Fitting an antibody Fv to a bacterial Mop domain-containing protein

The site posed a problem of mixed chemistry. Its strands, short helical stretch and loops placed hydrophobic side chains beside charged ones and exposed backbone groups, so a binder had to cover nonpolar surface without stranding polar atoms. The target was a bacterial Mop domain-containing protein, possibly a single domain of it. All structures and effects on binding here were a computational model's estimates, and none was measured.

Target sequence: MAAFVGTETIVPGRVQEVADGLAAVKVGERLIEAGGEVAAGDGVLVCIRPEDVTLGPPGDGGPTSARNRLPATVTRITPAGPWVRVELDAGFPLVALITKQSLEELSLAPGSAAVATLKATAVHLIRRQVTGDR

Starting Fv: VH: QVQLVQSGAEVKKPGASVKVSCKASGYTSTFPTSHWVRQAPGQGLEWMGNIYPSSGTTNYAEKFKNRVTMTRDTSISTAYMELSRLRSDDTAVYYCARQGNGSNTLYWGQGTLVTVSS VL: DIVMTQSPLSLPVTPGEPASISCRSSQNLESVLEIYYLEWYLQKPGQSPQLLIYKASNRDSGVPDRFSGSGSGTDFTLKISRVEAEDVGVYYCFQRSHDLSTFGQGTKVEIK

A model of the two together, with the target as the first chain:
């Protein structure tokens, strides 16, 4: 029963800049790094799968290849088969999928602080209609 | 060590508003979902609502939702609760409480006595 | 809003005897893989509330083992195996499983 949920996070964003193959996308008050063929000014949907979100404790972790580190608070915790579905306020709605062991090790409860990390390669952009074609 | 310091006691007339502040010292600007809880004299604890720091999204108990506004200023680690259209039965101690991370303890402020009298 | 109903509201006790406090929710508190976000607090006279039990059955650090929590669904219980004089105060259950949290009315424990 685990993980038959698809992409749980689908939020609107706007590409602010593109450099070195990475887009900086504004989502709410956050900047999210993603790959994709987009240009500055483009409207996009930012799509993130729950299984691609890693949760850790607040504060600085060591260096990782994950480009996105999002301070967040837990808003809701629900079962997802043998897994735990965690809804977060990361400045925008974000969903993570974790194990019961991780839930316990991180001492997560509604209201808990966490840091969500994800690689730029795990952030998928769907372009919306570009400005000026209409 | 986390400490929550609330603004001082207030005396208000019916119909006025009050705004109580709660400043956290110690670590971690990403921590605190801030809760507000009140306790009228000789009565139990009453949860009023909370605010998530990242988005500023609020959840209000039904009893208060039409009169309460919770805000925060993350740059100074301070949460605010404003209660409008005060009446005498709003006389209470108002607590802020913050969800701890890595601990299941709520950290409580010292409380703010608000007295509403004509 | 989920209503939490405590019983009894007043509980006079003799030191050394057991005590039990019930907390019932107006609707099923959803578990997350057998985890319930249900807490017990003690407010001693003149003090802020202090956590005793989290996740229905876990003692907070420094809480004596005479305190225990149990329950599931709509029914939760705090037990004190041998009441001591320092245990006087008002006990609250508190749920926070969703957006809105609620306290029970409180149970005043006092020495008779």
């Amino acid at each position: 029963m685990a993980a038959f949920v698809g992409t749980e996070t689908i939020v609107p964003g706007r590409v602010q800049e593109v450099a070195d193959g990475l887009a900086a996308v504004k989502v709410g008050e956050r900047l999210i790094e993603a790959g994709g063929e987009v240009a500055a000014g483009d409207g996009v949907l930012v799509c993130i799968r729950p299984e691609d979100v890693t949760l850790g404790p607040p504060g600085d972790g060591g260096p990782t290849s994950a480009r996105n580190r999002l301070p967040a608070t837990v808003t809701r915790i629900t079962p997802a088969g043998p897994w735990v579905r965690v809804e977060l306020d990361a400045g925008f709605p974000l969903v993570a999928l974790i194990t019961k062991q991780s839930l316990e090790e991180l001492s997560l409860a509604p209201g808990s602080a966490a840091v969500a990390t994800l690689k730029a390669t795990a952030v998928h952009l769907i372009r919306r209609q570009v400005t000026g074609d209409r | 060590q986390v400490q929550l310091v609330q603004s001082g006691a207030e005396v208000k007339k019916p119909g006025a508003s009050v705004k109580v502040s709660c400043k956290a010292s110690g670590y971690t600007s990403t921590f605190p979902t801030s809760h507000w809880v009140r306790q009228a004299p000789g009565q139990g604890l009453e949860w009023m609502g909370n605010i998530y720091p990242s988005s500023g999204t609020t959840n209000y108990a039904e009893k208060f939702k039409n009169r309460v506004t919770m805000t925060r200023d993350t740059s100074i680690s301070t949460a605010y609760m404003e209660l409008s259209r005060l009446r005498s039965d709003d006389t209470a101690v108002y607590y802020c409480a913050r969800q701890g991370n890595g601990s299941n303890t709520l950290y409580w402020g010292q409380g703010t006595l608000v007295t509403v009298s004509s | 809003d989920i209503v939490m109903t405590q019983s009894p509201l007043s509980l006079p006790v003799t030191p050394g005897e057991p005590a039990s406090i019930s907390c019932r929710s107006s609707q099923n508190l959803e578990s997350v893989l057998e985890i319930y976000y249900l807490e017990w607090y003690l407010q001693k006279p003149g003090q802020s509330p202090q956590l005793l039990i989290y996740k229905a059955s876990n003692r907070d650090s420094g809480v004596p083992d005479r305190f225990s929590g149990s329950g599931s669904g709509t029914d939760f219980t705090l037990k004190i195996s041998r009441v001591e004089a320092e245990d006087v105060g008002v006990y609250y259950c508190f749920q926070r499983s969703h957006d809105l949290s609620t306290f029970g009315q409180g149970t005043k424990v006092e020495i008779k």

Residues were numbered sequentially along each chain, without an antibody numbering scheme. In the starting model, VH lay against target Arg30, Thr73, Thr75, Asp89 and Gly111, while VL covered target Ile77 to Pro79, Val84, Lys100 and Leu108 to Pro110. This design served as the first lead.

Trial 1 paired VH F31Y in CDR-H1 with VH N101G in CDR-H3, and if both were made, binding would probably improve. VH Phe31 had grazed target Thr73 and Ala113, and VH Asn101 had rested on target Pro58, whereas neither new residue kept a steady contact. The gains appeared elsewhere: VH Tyr52 reached target Thr73, and VH Gln99 and Asn104 formed hydrogen bonds to the backbone of target Pro110 and Ser107, respectively. Glycine may have let CDR-H3 settle closer, although its effect was not isolated. Both replacements were carried forward.

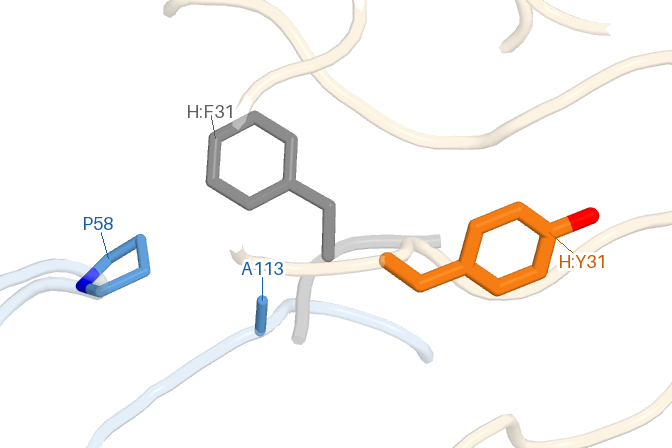
VH F31Y is shown with target Pro58 and Ala113, with the old side chain in gray, the new one in orange and target residues in blue. The close-ups each come from a single predicted structure, whose polar contacts are dashed; only those that persist from model to model count as bonds in the text.

In trial 2, with VH T57S in CDR-H2 and VH Q99L and N104P in CDR-H3, predicted binding came out weaker than for the current lead. VH Ser57 gave up a marginal contact with target Asp89. VH Leu99 lay against target Gly111 and Ser112 but lacked the glutamine's bond to Pro110. VH Asn104 had hydrogen-bonded to target Ser112 and the Ser107 backbone, while proline, which has no donor, only brushed Ser107. That loss plausibly outweighed small packing gains elsewhere.

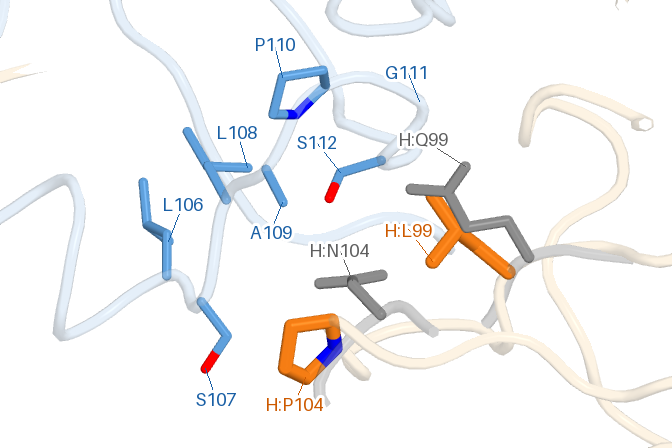
VH Q99L and N104P are shown beside target Leu106 through Ser112.

Trial 3 combined VH Y52H and S55Y in CDR-H2 with VL R96Y in CDR-L3. Benchmarked against the current lead, this variant ranked lower for predicted binding. VH His52 kept target Thr73 but lost Thr75, and VL Tyr96 packed on target Pro110 where arginine had bonded to its backbone. VH Tyr55 spread widely, hydrogen-bonding to target Arg30 and the backbone of Pro71 and Ala90, but it surrendered the serine's bonds to target Asp89. Although VH Thr57 picked up that carboxylate, a small hydroxyl side chain at position 55 may have suited it better.

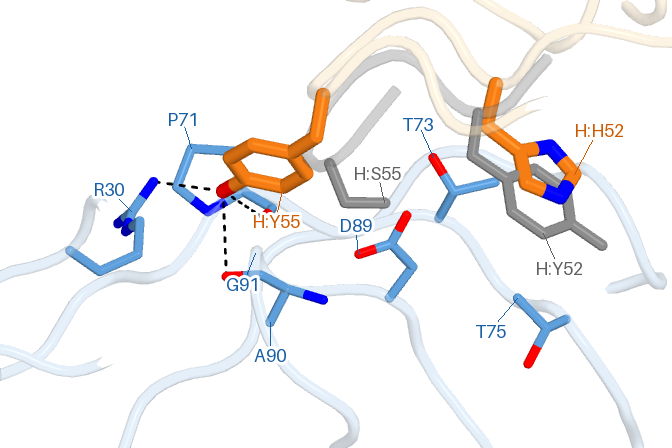
VH S55Y and Y52H are shown with target Arg30, Pro71, Thr73, Thr75, Asp89, Ala90 and Gly91.

In trial 4, the variant carrying VH P53T in CDR-H2 and VL Y37Q in CDR-L1 was predicted to underperform the current lead in binding. VH Thr53 lost the proline's faint contact with target Thr73. VL Tyr37 had covered target Ile77, Leu108, Ala109 and Pro110 while bonding to the Leu108 backbone, and glutamine retained only Pro110. CDR-H2 gained some hydrogen bonds, but others to target Asp89, Lys100 and Pro110 disappeared. A flexible amide was probably a poor substitute for a ring on this largely nonpolar patch.

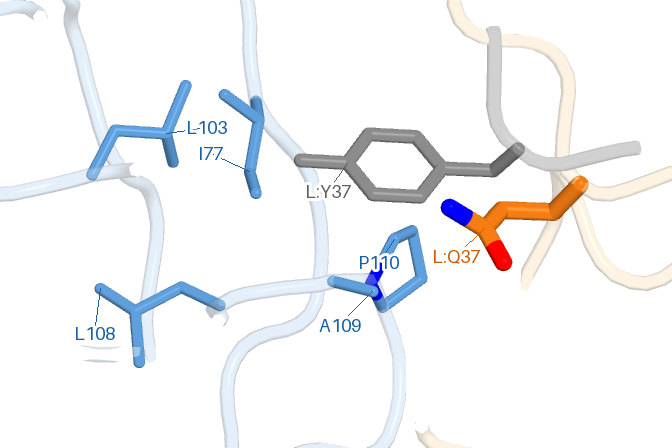
VL Y37Q is shown with target Ile77, Leu103, Leu108, Ala109 and Pro110.

Trial 5 introduced VH T33L in CDR-H1 and VL V32I in CDR-L1, which in terms of predicted binding made the Fv far inferior to the current lead. VL Ile32 touched the same target residues as valine: Ile77, Thr78, Pro79 and Val84. VH Leu33 still met target Gly111 but lost the threonine's hydrogen bond to its backbone. Because glycine offers only main chain to a partner, a bulky nonpolar residue there was the likelier problem, though neither replacement was tested alone.

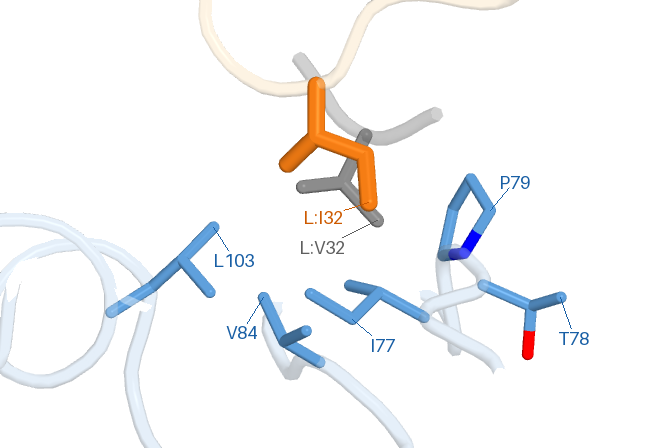
VL V32I is shown with target Ile77, Thr78, Pro79, Val84 and Leu103.

Trial 6 brought in VH S54D in CDR-H2 and VH N104Q in CDR-H3, and with these made, binding would probably be compromised. VH Ser54 had bonded to target Arg30 and packed on Asp89. Aspartate instead formed a salt bridge with Arg30 and a hydrogen bond to target Thr73, but putting a negative charge near Asp89 may have offset those gains. The longer VH Gln104 kept the bond to the target Ser107 backbone and lost hold of Ser112.

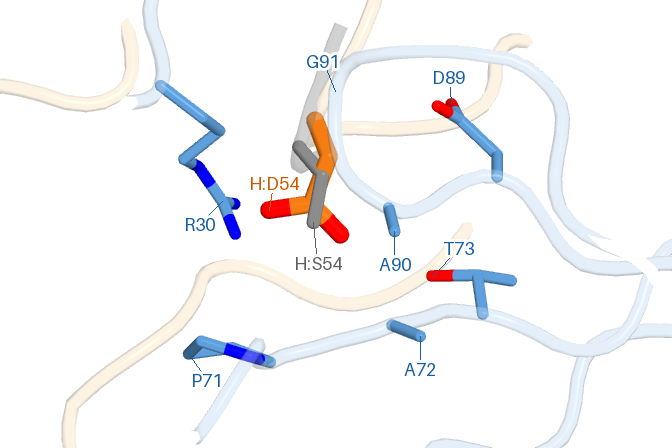
VH S54D is shown with target Arg30, Pro71 to Thr73 and Asp89 to Gly91.

In trial 7, with VL Y37L and R96T, predicted binding came out much weaker than for the current lead. The model could not place the Fv reliably, so no new contacts could be read. VL Tyr37 and Arg96 had both bonded to the backbone of the target loop running from Leu108 to Pro110, and shortening them together presumably left that loop poorly held.

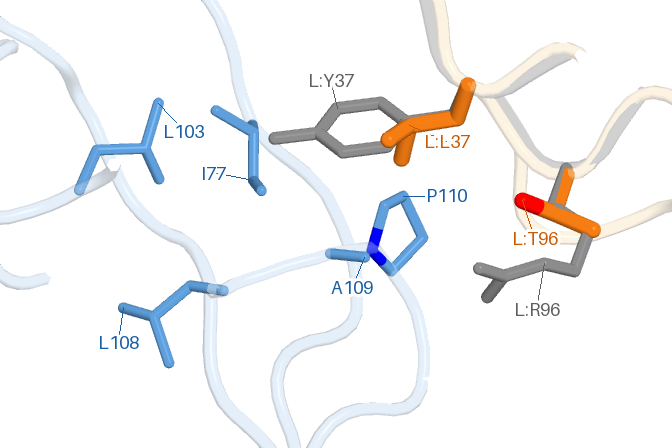
VL Y37L and R96T, laid onto the earlier design's pose, are shown with target Ile77, Leu103 and Leu108 to Pro110.

Trial 8 tested VH Y52L with VL Y37F, a pair that ranked below the current lead for predicted binding. VH Leu52 left target Thr73 and Thr75 and lay against Asp89, a poor partner for an aliphatic group. VL Phe37 preserved the tyrosine's packing but not its bond to the target Leu108 backbone. This suggested a role for the hydroxyl, although losing the ring at VH position 52 could also have accounted for the decline.

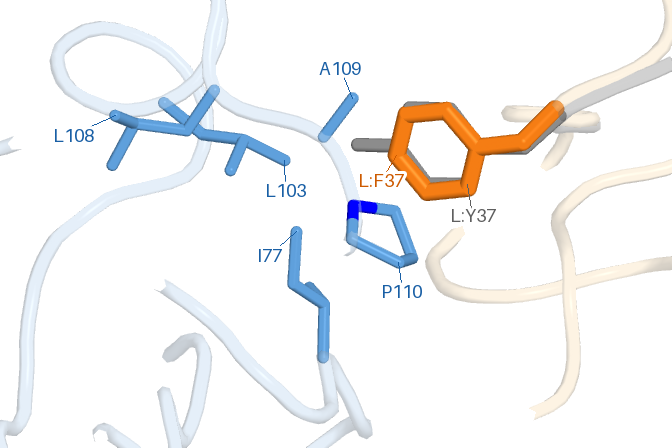
VL Y37F is shown with target Ile77, Leu103, Leu108, Ala109 and Pro110.

In trial 9, the VH Y52H and Q99T variant was predicted to outperform the current lead in binding. VH His52 packed on target Thr75 and Asp89, where tyrosine had covered Thr73 and Thr75. VH Thr99 stayed on target Gly111 without the glutamine's bond to Pro110, so that bond appeared dispensable. VH Thr33 now bonded to Gly111 through its own backbone instead of its side chain. The compact Thr99 may have allowed a closer fit, but the contacts did not settle which replacement helped. Both entered the current lead.

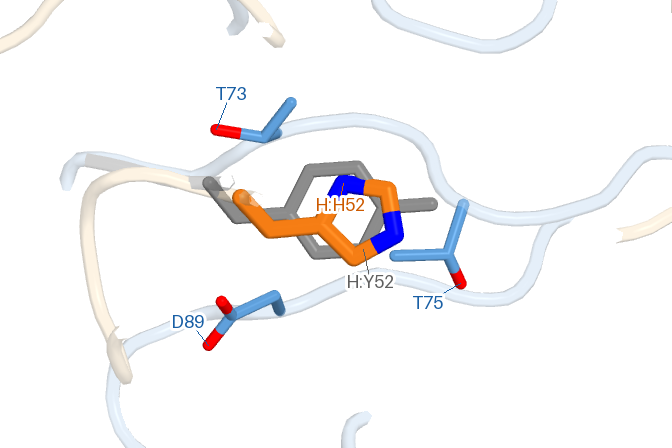
VH Y52H is shown with target Thr73, Thr75 and Asp89.

Trial 10 made VL I35H and Y37F, both in CDR-L1, which presumably left the Fv inferior to the current lead in predicted binding. VL His35 added target Leu103 to the isoleucine's helix contacts with Lys100 and Glu104. VL Phe37 again kept its packing and lost the bond to the target Leu108 backbone, while VL Leu33 lost its backbone bond to target Lys100. Extra packing apparently did not repay the missing hydrogen bonds.

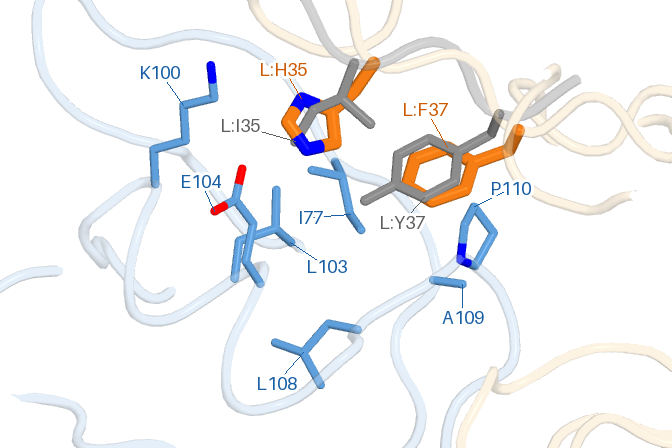
VL Y37F and I35H are shown with target Ile77, Lys100, Leu103, Glu104 and Leu108 to Pro110.

Trial 11 combined VH P53Y with VL L33D and Y37G, and if all three were made, binding would probably be severely compromised. No dependable pose emerged. VH Pro53 had rested on target Thr73, VL Leu33 of CDR-L1 on target Lys100, and VL Tyr37 across target Ile77, Ala109 and Pro110. Removing the Tyr37 side chain was a plausible cause, given the earlier trials, but the other replacements were also drastic.

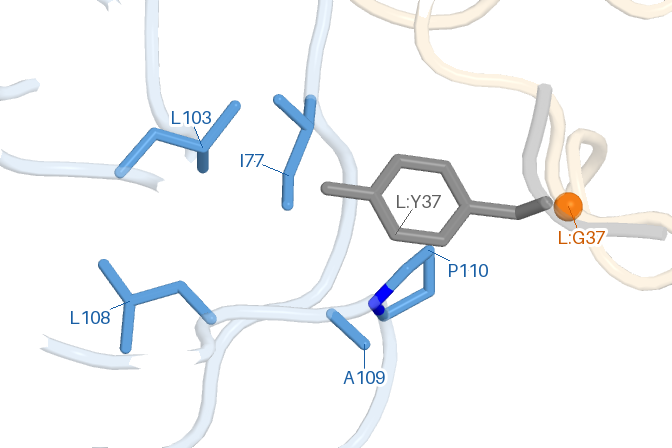
VL Y37G, laid onto the earlier design's pose, is shown with target Ile77, Leu103 and Leu108 to Pro110.

In trial 12, with VH T33M and VL I35D, computed binding came out far weaker than for the current lead. The placement of the Fv was again uncertain. VH Thr33 had sat backbone to backbone with target Gly111, an approach that a long methionine might obstruct. VL Ile35 had packed on target Lys100 and Glu104, where aspartate would shed nonpolar surface and risk repulsion from the glutamate.

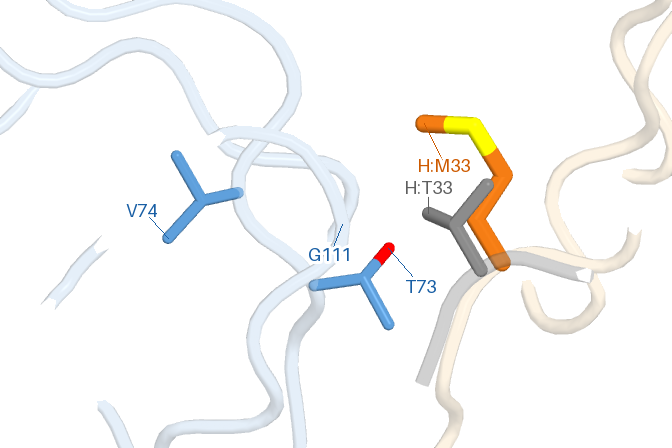
VH T33M is shown with target Thr73, Val74 and Gly111.

Trial 13 joined VH P32N in CDR-H1, the reversion VH H52Y and VL R96L. Benchmarked against the current lead, the variant ranked higher for predicted binding. VH Asn32, like the proline, only skimmed target Gly111 and Ala113, and VH Tyr52 matched the histidine's contacts with target Thr75 and Asp89. VL Leu96 traded arginine's hydrogen bond for nonpolar packing on target Pro110. Elsewhere, VH Ser29 reached target Pro58, the VH Tyr31 backbone bonded to target Thr73, and VH Ser54 bonded to the target Gly91 backbone. Removing the proline may have let CDR-H1 adjust, though no single replacement could be credited. All three were carried forward.

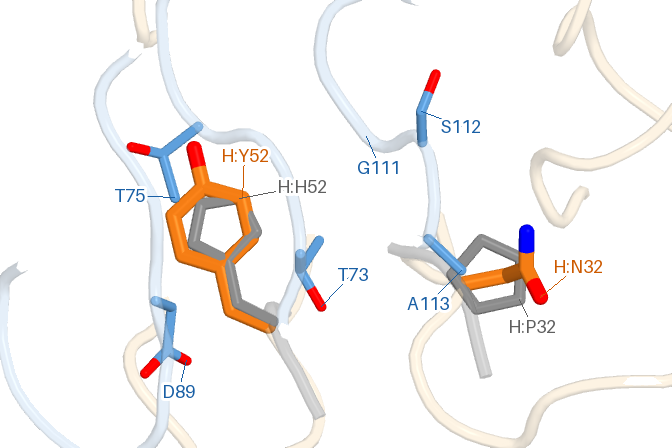
VH H52Y and P32N are shown with target Thr73, Thr75, Asp89 and Gly111 to Ala113.

In trial 14, the VL V32I and L33D variant was expected to bind less well than the current lead. VL Ile32 extended the valine's patch to target Pro79, Lys100 and Leu103. VL Asp33 formed a salt bridge with target Lys100 but lacked the backbone bond that leucine had made to it. VL Glu30 also slipped off target Pro79, and VL Leu96 off target Pro110. The added bulk and charge may have displaced VL, and an exposed salt bridge often repays little of its desolvation cost.

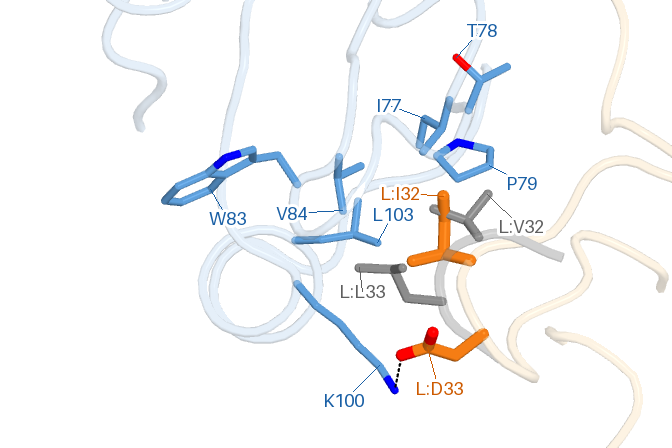
VL V32I and L33D are shown with target Ile77 to Pro79, Trp83, Val84, Lys100 and Leu103.

Trial 15 paired VH T33S with VL L33D, which in terms of predicted binding made the Fv markedly inferior to the current lead. The pose shifted. VH Ser33 lost the threonine's hydrogen bonds to target Gly111, and VL Asp33 only grazed target Lys100. VH Ser54 also released target Gly91, and VH Asn104 released target Ser107 and Ser112. Since L33D had accompanied a smaller decline in trial 14, threonine's methyl group may have mattered in addition to its hydroxyl.

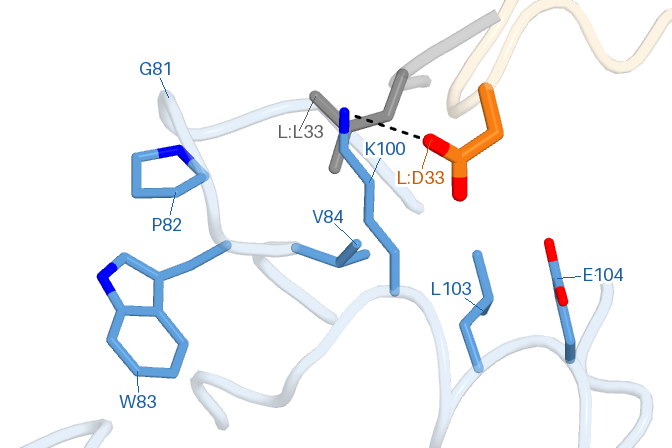
VL L33D is shown with target Gly81 to Val84, Lys100, Leu103 and Glu104.

Trial 16 introduced VH P53H and VL V32I, and with both made, binding would probably be badly compromised. The model found no trustworthy arrangement. VH Pro53 had made only slight contact with target Thr73, and VL Val32 had lain on target Ile77, Thr78 and Val84. Those contacts did not explain so large a fall. Ile32 had been accommodated in earlier poses, so the proline may have been shaping CDR-H2.

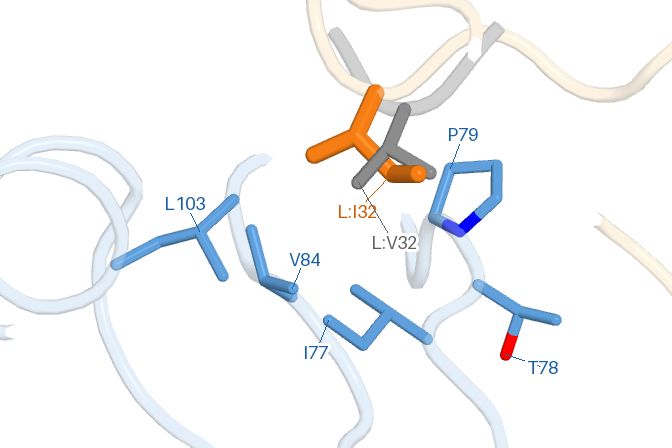
VL V32I is shown with target Ile77, Thr78, Pro79, Val84 and Leu103.

The best design overall was the lead from trial 13, which differed from the start by VH F31Y, P32N, Q99T and N101G and VL R96L. Its predicted binding ranked far above that of the starting Fv, and its interface was modelled with confidence.

Final Fv: VH: QVQLVQSGAEVKKPGASVKVSCKASGYTSTYNTSHWVRQAPGQGLEWMGNIYPSSGTTNYAEKFKNRVTMTRDTSISTAYMELSRLRSDDTAVYYCARTGGGSNTLYWGQGTLVTVSS VL: DIVMTQSPLSLPVTPGEPASISCRSSQNLESVLEIYYLEWYLQKPGQSPQLLIYKASNRDSGVPDRFSGSGSGTDFTLKISRVEAEDVGVYYCFQLSHDLSTFGQGTKVEIK

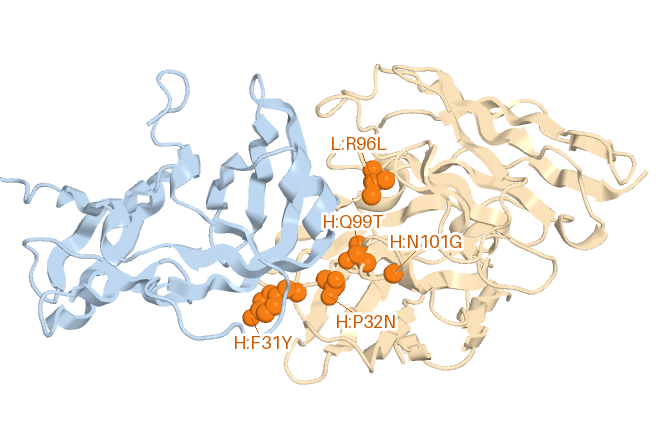
The whole final complex is shown with the target in pale blue, the binder in pale orange and the side chains that differ from the start as orange spheres.

Because replacements always came in groups, the preferences at individual positions remained inferences. On VH, the predictions favored compact polar residues facing the target's backbone and polar side chains: Thr33 and Thr99 at target Gly111, Asn104 at target Ser107 and Ser112, and Ser54 and Ser55 around target Arg30 and Asp89. They also favored an aromatic ring at VH position 52 over target Thr75, with Pro53 retained and position 32 free of proline.

On VL, the predictions favored Tyr37, with its ring across target Ile77, Ala109 and Pro110 and its hydroxyl available to the Leu108 backbone. Modest aliphatic residues completed the interface: VL Val32 on target Ile77 and Val84, VL Leu33 and Ile35 on target Lys100, and VL Leu96 on target Pro110. The predictions argued against changing VH Thr33 or VL Tyr37, enlarging VH Pro53, Ser55 or VL Val32, and placing aspartate at VH position 54 or VL positions 33 and 35, even where it could make a salt bridge. Overall, they favored close packing that preserved hydrogen bonds along the target's backbone.